User: The target is the GntR-type helix-turn-helix domain of the Bacillus subtilis repressor NagR: IPIYYQIMEQLKTQIKNGELQPDMPLPSEREYAEQFGISRMTVRQALSNLVNEGLLYRLKGRGTFVSKP
The starting binder is an antibody Fv: VH: QVQLQQSGPRLVRPSQTLSLTCAISGDSVSSFNPHWSWIRQSPSRGLEWLGRTRRISKWVNDYAVSVKSRITVNPDTSRNQFTLQLNSVTPEDTALYYCARLVQILSPGGKPYFDYWGQGTLVTVSS VL: QSALTQPASVSGSPGQSITISCTGTSSDIGDNDGVNWYQQHPDKAPKVLLYEVSRRRSGVSSRFSGSKSGNTASLTISGLQAEDQADYHCSSFVDKNTIVFGGGTKLTVL

This is the structural model for those sequences.
Amino acid sequence: IPIYYQIMEQLKTQIKNGELQPDMPLPSEREYAEQFGISRMTVRQALSNLVNEGLLYRLKGRGTFVSKP
Amino acid sequence: QVQLQQSGPRLVRPSQTLSLTCAISGDSVSSFNPHWSWIRQSPSRGLEWLGRTRRISKWVNDYAVSVKSRITVNPDTSRNQFTLQLNSVTPEDTALYYCARLVQILSPGGKPYFDYWGQGTLVTVSS
Amino acid sequence: QSALTQPASVSGSPGQSITISCTGTSSDIGDNDGVNWYQQHPDKAPKVLLYEVSRRRSGVSSRFSGSKSGNTASLTISGLQAEDQADYHCSSFVDKNTIVFGGGTKLTVL
Repeated sequence: IPIYYQIMEQLKTQIKNGELQPDMPLPSEREYAEQFGISRMTVRQALSNLVNEGLLYRLKGRGTFVSKP
Repeated sequence: QVQLQQSGPRLVRPSQTLSLTCAISGDSVSSFNPHWSWIRQSPSRGLEWLGRTRRISKWVNDYAVSVKSRITVNPDTSRNQFTLQLNSVTPEDTALYYCARLVQILSPGGKPYFDYWGQGTLVTVSS
Repeated sequence: QSALTQPASVSGSPGQSITISCTGTSSDIGDNDGVNWYQQHPDKAPKVLLYEVSRRRSGVSSRFSGSKSGNTASLTISGLQAEDQADYHCSSFVDKNTIVFGGGTKLTVL
């Protein structure tokens, strides 16, 4: 199972459970990459997919945030 | 959904090795976020974290200082389980042993907590 | 490494509020948001109530709240109910790879 998919599922679970609250910023791609021990591009793929699903949103130059329900 | 099922002997003689197994369903031992941990509990010491294994780019193990010289935690990806081995046990190692999943919160500066626990195994160390 | 200090027992009557303390060092509590609270009923595994000092796990009643001041974290249970009778454990995630627990507190509902 691809690592970017595992990241997506972990984020979805924590959003659903309220551990990641709406409008809070997520760590940077670099911070996640260091935490997971993986490439920044793999993290970016996961985050971009969740933005496309509407669970996250980006503010240009400010980062990635959890969407409101 | 995630369940941790423990197995192993309940009586171990002093100086021998205590070995316990934790079988995982609803998750994979090789998942990137969780730390697969062992914790024990006794009336005199309460809850005591013993150690963990986790898979990031490679397997990483961390152990409590109090047991570091005697403990090994091993993943088994083929059986989707992880084990505790504690060498050279004494009666002071008598305790209720738990396996547990520790997960990291994926927020800035997020901290981990134990979200699923096994059922517990009471291990008695005596002659 | 230091143990977290909790009272051995507390008691309260139904409907009252009670508070359980958890004291450590600045690295354990004061400067550390990795403080968690676990509830343990007899013959059961612990269950997380609060994480990151004050955040409730999904499905945990709003009667459970947490805070910290200085080197002491606190769990407050309001509107005490019979099912709240259990052992309560605090923990802290220290040095990015170590977990320490308090000694545990037995709550008796009178």
Where does it sit?

Reply: Binder residues carry H: or L: and are numbered sequentially along each chain; target residues have no prefix. In CDR-H3, H:L106 nestles among Q10, L11, Q14, Y32 and F36, while H:P108 lies against the loop of P25, L26 and P27. CDR-H1 meets Q6, I7, Q10 and F36, and CDR-L2 faces E19. All structures and binding changes here are computed predictions, not laboratory measurements.

User: What is the expected affinity change for the candidate with H:S31A and H:P108M?

Reply: An increase, making it the running best. Position H:31 only grazes Q6 either way. H:M108 keeps the loop contacts and adds a backbone-to-backbone hydrogen bond with P25. Proline has no amide hydrogen to donate, so its removal plausibly explains the gain, though the two replacements are not separated.

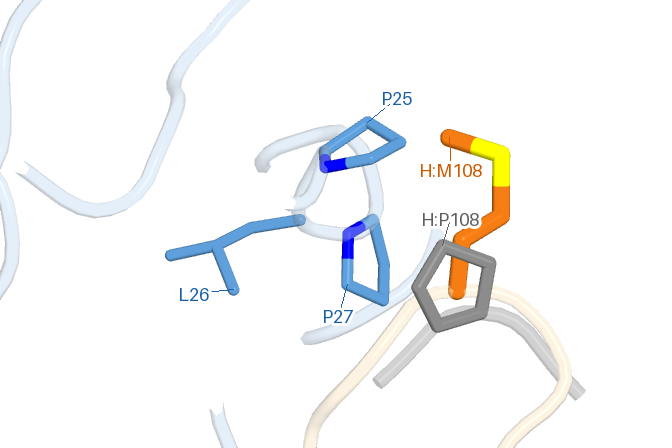
H:P108M beside P25, L26 and P27, with the old side chain gray, the new one orange and target residues blue. Each close-up shows one of several predicted models, with close polar atoms joined by dashes; only those that persist from model to model count as bonds in the text.

User: Suppose someone swaps in L:R55H. Is that an upgrade for binding?

Reply: No, more of a wash in the prediction, so it is not kept. The CDR-L2 arginine hydrogen-bonds to the backbones of G18 and E19, while histidine makes no lasting contact. Those bonds seem to contribute little.

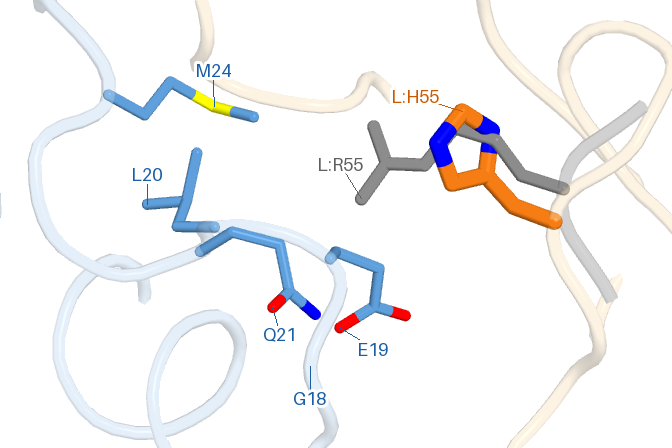
L:R55H near G18, E19 and M24.

User: Is H:A31S with L:R57P deleterious to binding?

Reply: Probably, as modelled, and the running best stands. H:31 still grazes Q6, and L:57 has no stable contact before or after. H:F32 loses its contacts with I3, Q6 and Q10, but neither replacement directly explains that.

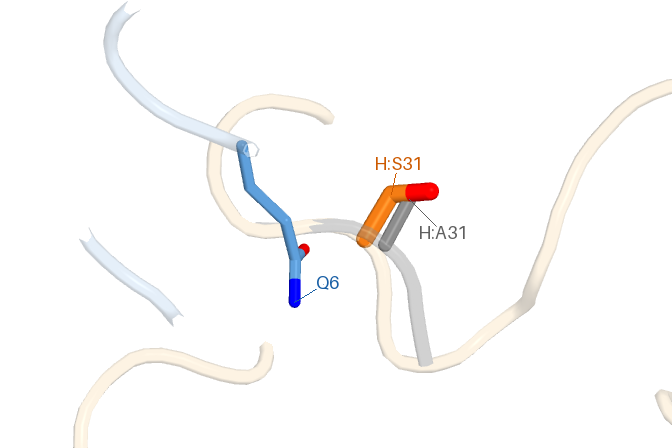
H:A31S next to Q6.

User: Does H:M108K leave affinity intact?

Reply: Predicted affinity actually increases, and this becomes the running best. Lysine keeps the same P25 backbone bond and loop packing, so the contacts do not explain the gain. A positive charge may suit the neighbourhood of E31.

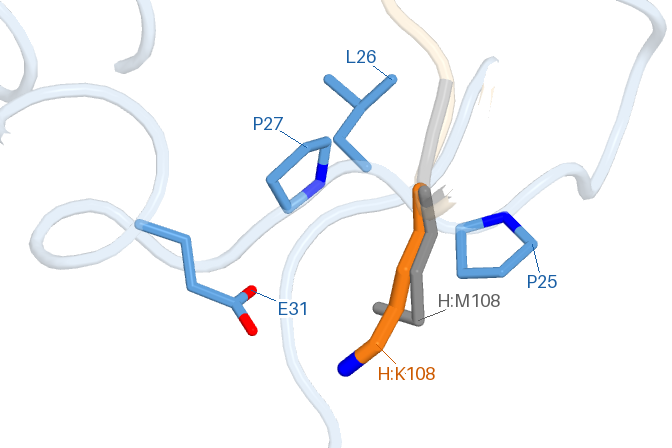
H:M108K with P25, L26, P27 and E31.

User: Would H:V103L, H:K108A and L:R55K make the binder better?

Reply: Probably not; predicted binding looks unchanged, and none is kept. H:L103 in CDR-H3 only brushes Q14 and E19, and L:K55 gives up arginine's hydrogen bonds. Even alanine at H:108 retains the P25 bond and loop packing, suggesting the backbone does much of the work.

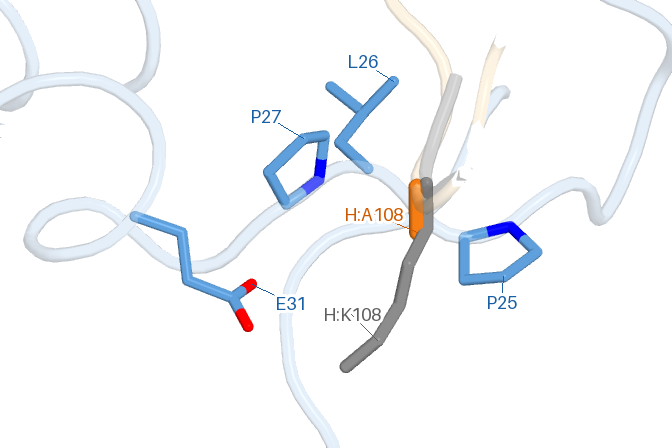
H:K108A with P25, L26, P27 and E31.

User: Any binding penalty from H:S107A?

Reply: None predicted, and no bonus either, so serine stays. This CDR-H3 serine skims L20 and the stretch from M24 to P27. Alanine rests against M24, a small nonpolar contact that apparently adds little.

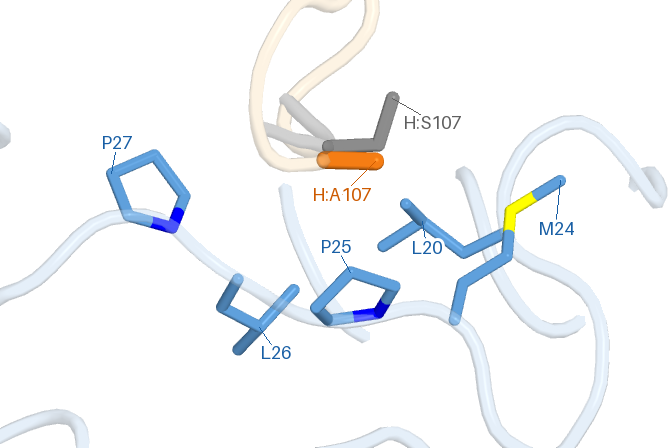
H:S107A facing L20 and M24 to P27.

User: What is the expected affinity change for H:I56K with H:V103Y?

Reply: A slight increase, and both carry forward. In CDR-H2, lysine leans on F36 as isoleucine does. Where valine hardly reaches Q14, H:Y103 hydrogen-bonds to Q14 and E19 and packs against E19, though H:Y113 loses its own E19 bond. Tyrosine's reach and hydroxyl suit this polar patch, but the pair shares the credit.

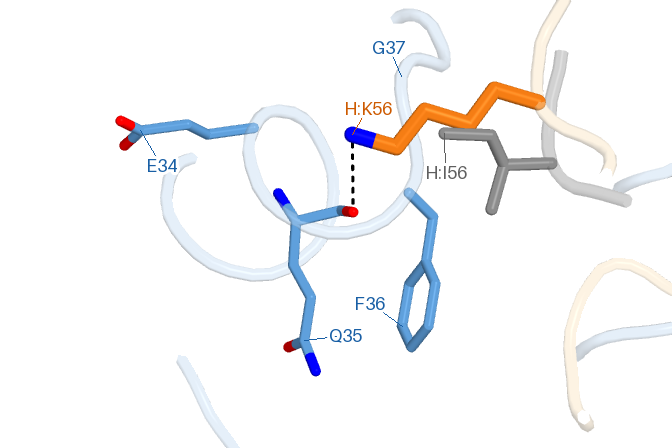
H:I56K beside E34, Q35, F36 and G37.

User: Suppose H:H35Q, H:R55Y and H:K108Y go in. Is that an upgrade?

Reply: No, a predicted downgrade, so they are dropped. Neither H:35 nor H:55 engages the target. In the running best, H:K108 has both the P25 bond and a salt bridge to E31. Tyrosine loses both and lies against P27 and E31, a plausible cause, though not an isolated one.

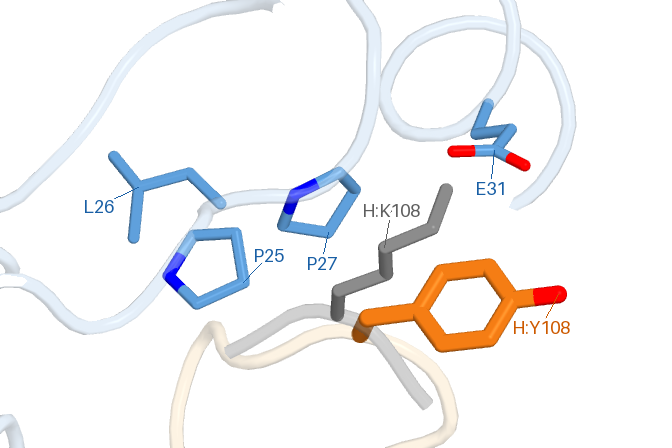
H:K108Y with P25, L26, P27 and E31.

User: Is H:S107R with L:R55H deleterious?

Reply: Yes, deleterious in the prediction, and neither is kept. H:R107 presses on M24, L:H55 loses the bond to E19's backbone, and H:F32 trades Q6, Q10 and F36 for I3 and I38. Since L:R55H alone looks neutral in an earlier background, the bulky arginine is the likelier culprit.

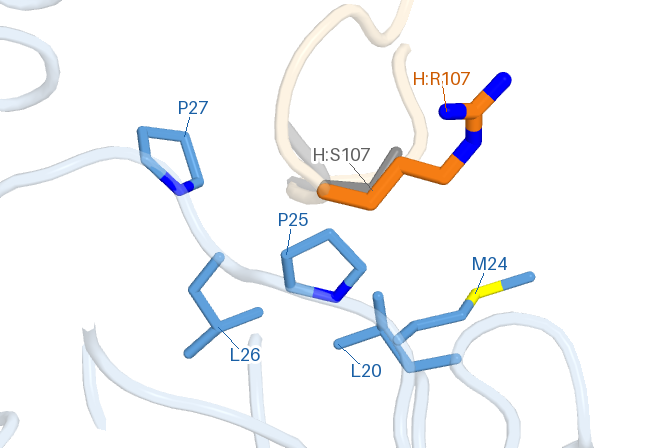
H:S107R facing L20 and M24 to P27.

User: Do H:K56I and H:K108A leave affinity intact?

Reply: Yes, modelled affinity is intact, and the running best stands. Isoleucine still meets F36. Alanine loses the E31 salt bridge but keeps the P25 bond, so neither lysine seems essential.

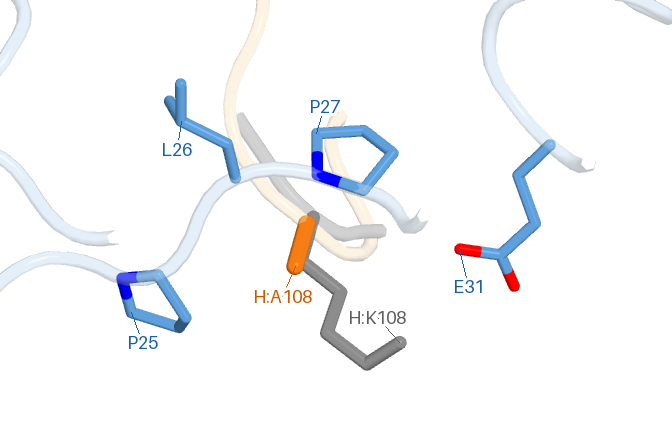
H:K108A beside P25 to P27 and E31.

User: Would H:N33Y and H:Y113N make the binder better?

Reply: Probably not; the prediction is about level, so neither is kept. In CDR-H1, H:Y33 swaps asparagine's side-chain bond to Q10 for packing against F36, while the backbone bond to Q10 persists. H:N113 forfeits only a faint touch on E19.

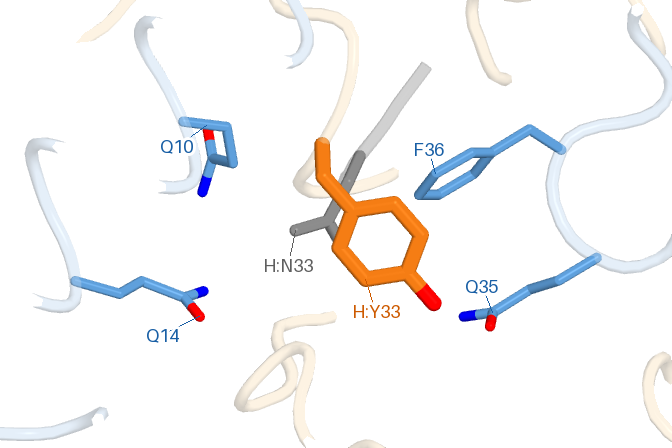
H:N33Y among Q10, Q14, Q35 and F36.

User: Any penalty from H:A31T, H:N33M and H:I105R?

Reply: None computed, and no bonus, so the running best holds. H:T31 sits more firmly on Q6, and H:M33 exchanges side-chain contacts with Q10 for F36. H:R105 loses L20 but bonds to E19's backbone. Gains and losses may cancel.

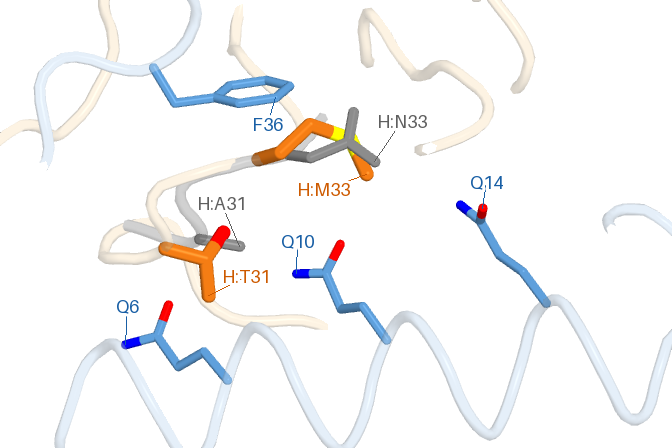
H:N33M and H:A31T with Q6, Q10, Q14 and F36.

User: What is the expected affinity change for H:Q104T?

Reply: A decrease, so glutamine stays. Threonine keeps the backbone bond to Q14 and touches F36, but loses the hydrogen bond to Q35. Next door, H:Y103 lets go of E19, suggesting that the shorter, branched side chain unsettles this part of CDR-H3.

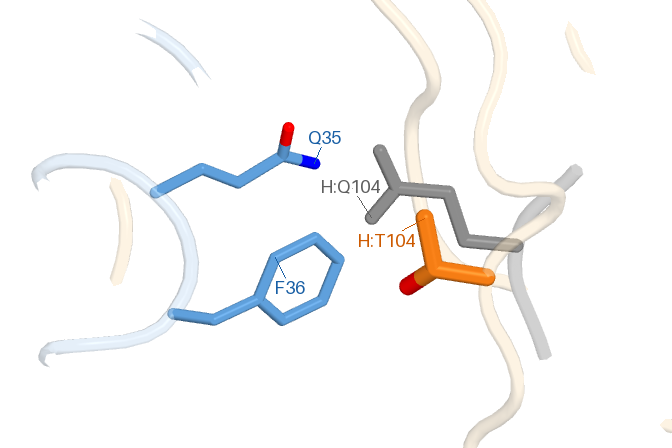
H:Q104T beside Q35 and F36.

User: Suppose someone swaps in H:S107A and H:K108P. An upgrade?

Reply: No, a large predicted downgrade, and the candidate is dropped. H:A107 only skims the target. Proline still lies against the loop but loses the P25 bond and E31 salt bridge, and H:Y103 parts from E19. Other candidates tolerate alanine at either position, which points to proline's missing amide hydrogen or its rigidity.

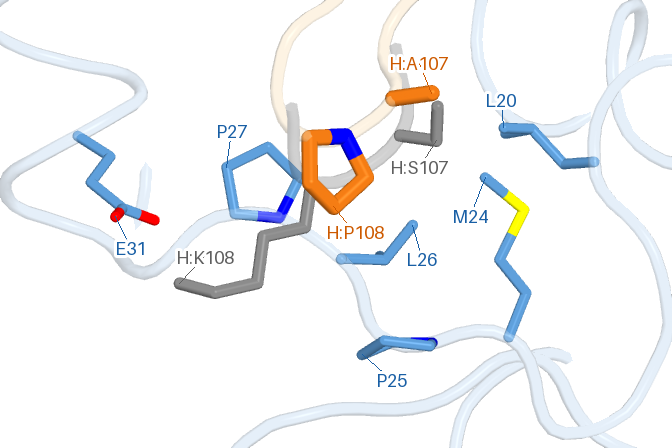
H:K108P and H:S107A with L20, M24 to P27 and E31.

User: Is the combination of H:R55Y, H:S107A and H:G110S deleterious?

Reply: No, it is predicted to be slightly advantageous and becomes the running best. H:55 and H:110 make no lasting contact before or after, and H:A107 skims the same residues as serine. H:I105 shifts from L20 to Q14, but the contacts offer no clear explanation.

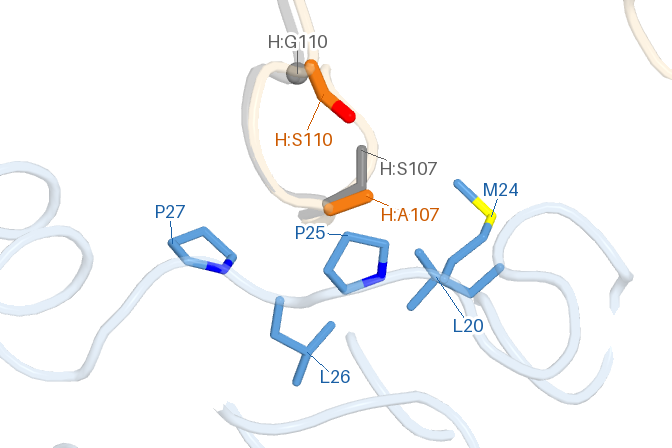
H:S107A and H:G110S with L20 and M24 to P27.

User: Do H:S30T and H:A31L leave affinity intact?

Reply: No, predicted affinity drops slightly, and neither is kept. Both CDR-H1 residues make more contact with Q6, but H:L106 loses its packing against Y32. Extra bulk at the edge may disturb the centre.

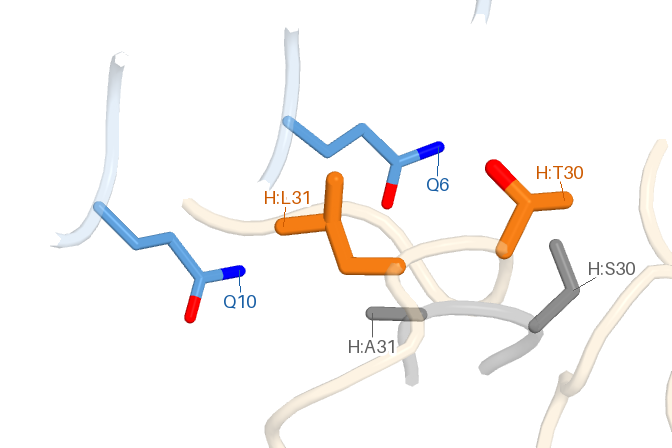
H:A31L and H:S30T near Q6 and Q10.

User: Which design comes out best overall?

Reply: The one carrying H:S31A, H:R55Y, H:I56K, H:V103Y, H:S107A, H:P108K and H:G110S. Its interface is modelled with confidence, and it is predicted to bind far better than the start.
Its sequence is: VH: QVQLQQSGPRLVRPSQTLSLTCAISGDSVSAFNPHWSWIRQSPSRGLEWLGRTRYKSKWVNDYAVSVKSRITVNPDTSRNQFTLQLNSVTPEDTALYYCARLYQILAKGSKPYFDYWGQGTLVTVSS VL: QSALTQPASVSGSPGQSITISCTGTSSDIGDNDGVNWYQQHPDKAPKVLLYEVSRRRSGVSSRFSGSKSGNTASLTISGLQAEDQADYHCSSFVDKNTIVFGGGTKLTVL

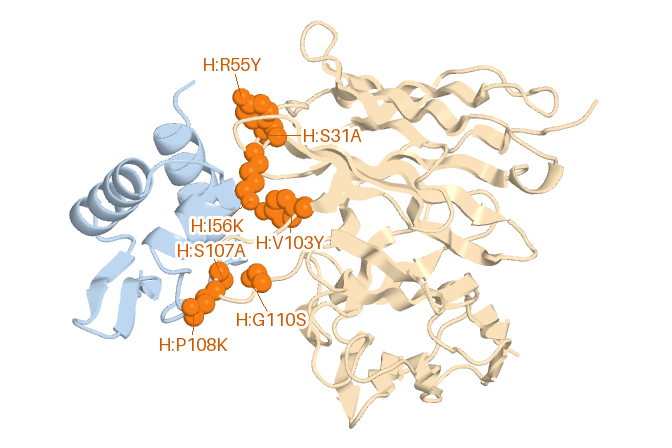
The final complex, with the target pale blue, the binder pale orange and side chains that differ from the start as orange spheres.

User: What does this target want from a binder?

Reply: The predictions favor a CDR-H3 that bonds through its backbone to Q14, Y32 and P25. Hydrophobic H:L106 and H:F32 cover the patch around F36, though no candidate replaces them. H:108 needs to keep the P25 bond: lysine does well and can reach E31, alanine is tolerated, and candidates introducing tyrosine or especially proline fare worse.

They also favor tyrosine at H:103 to bridge Q14 and E19, glutamine over threonine at H:104, and a small residue rather than arginine at H:107. Positions H:33, H:56 and L:55 look more forgiving, while enlarging H:30 and H:31 together appears best avoided.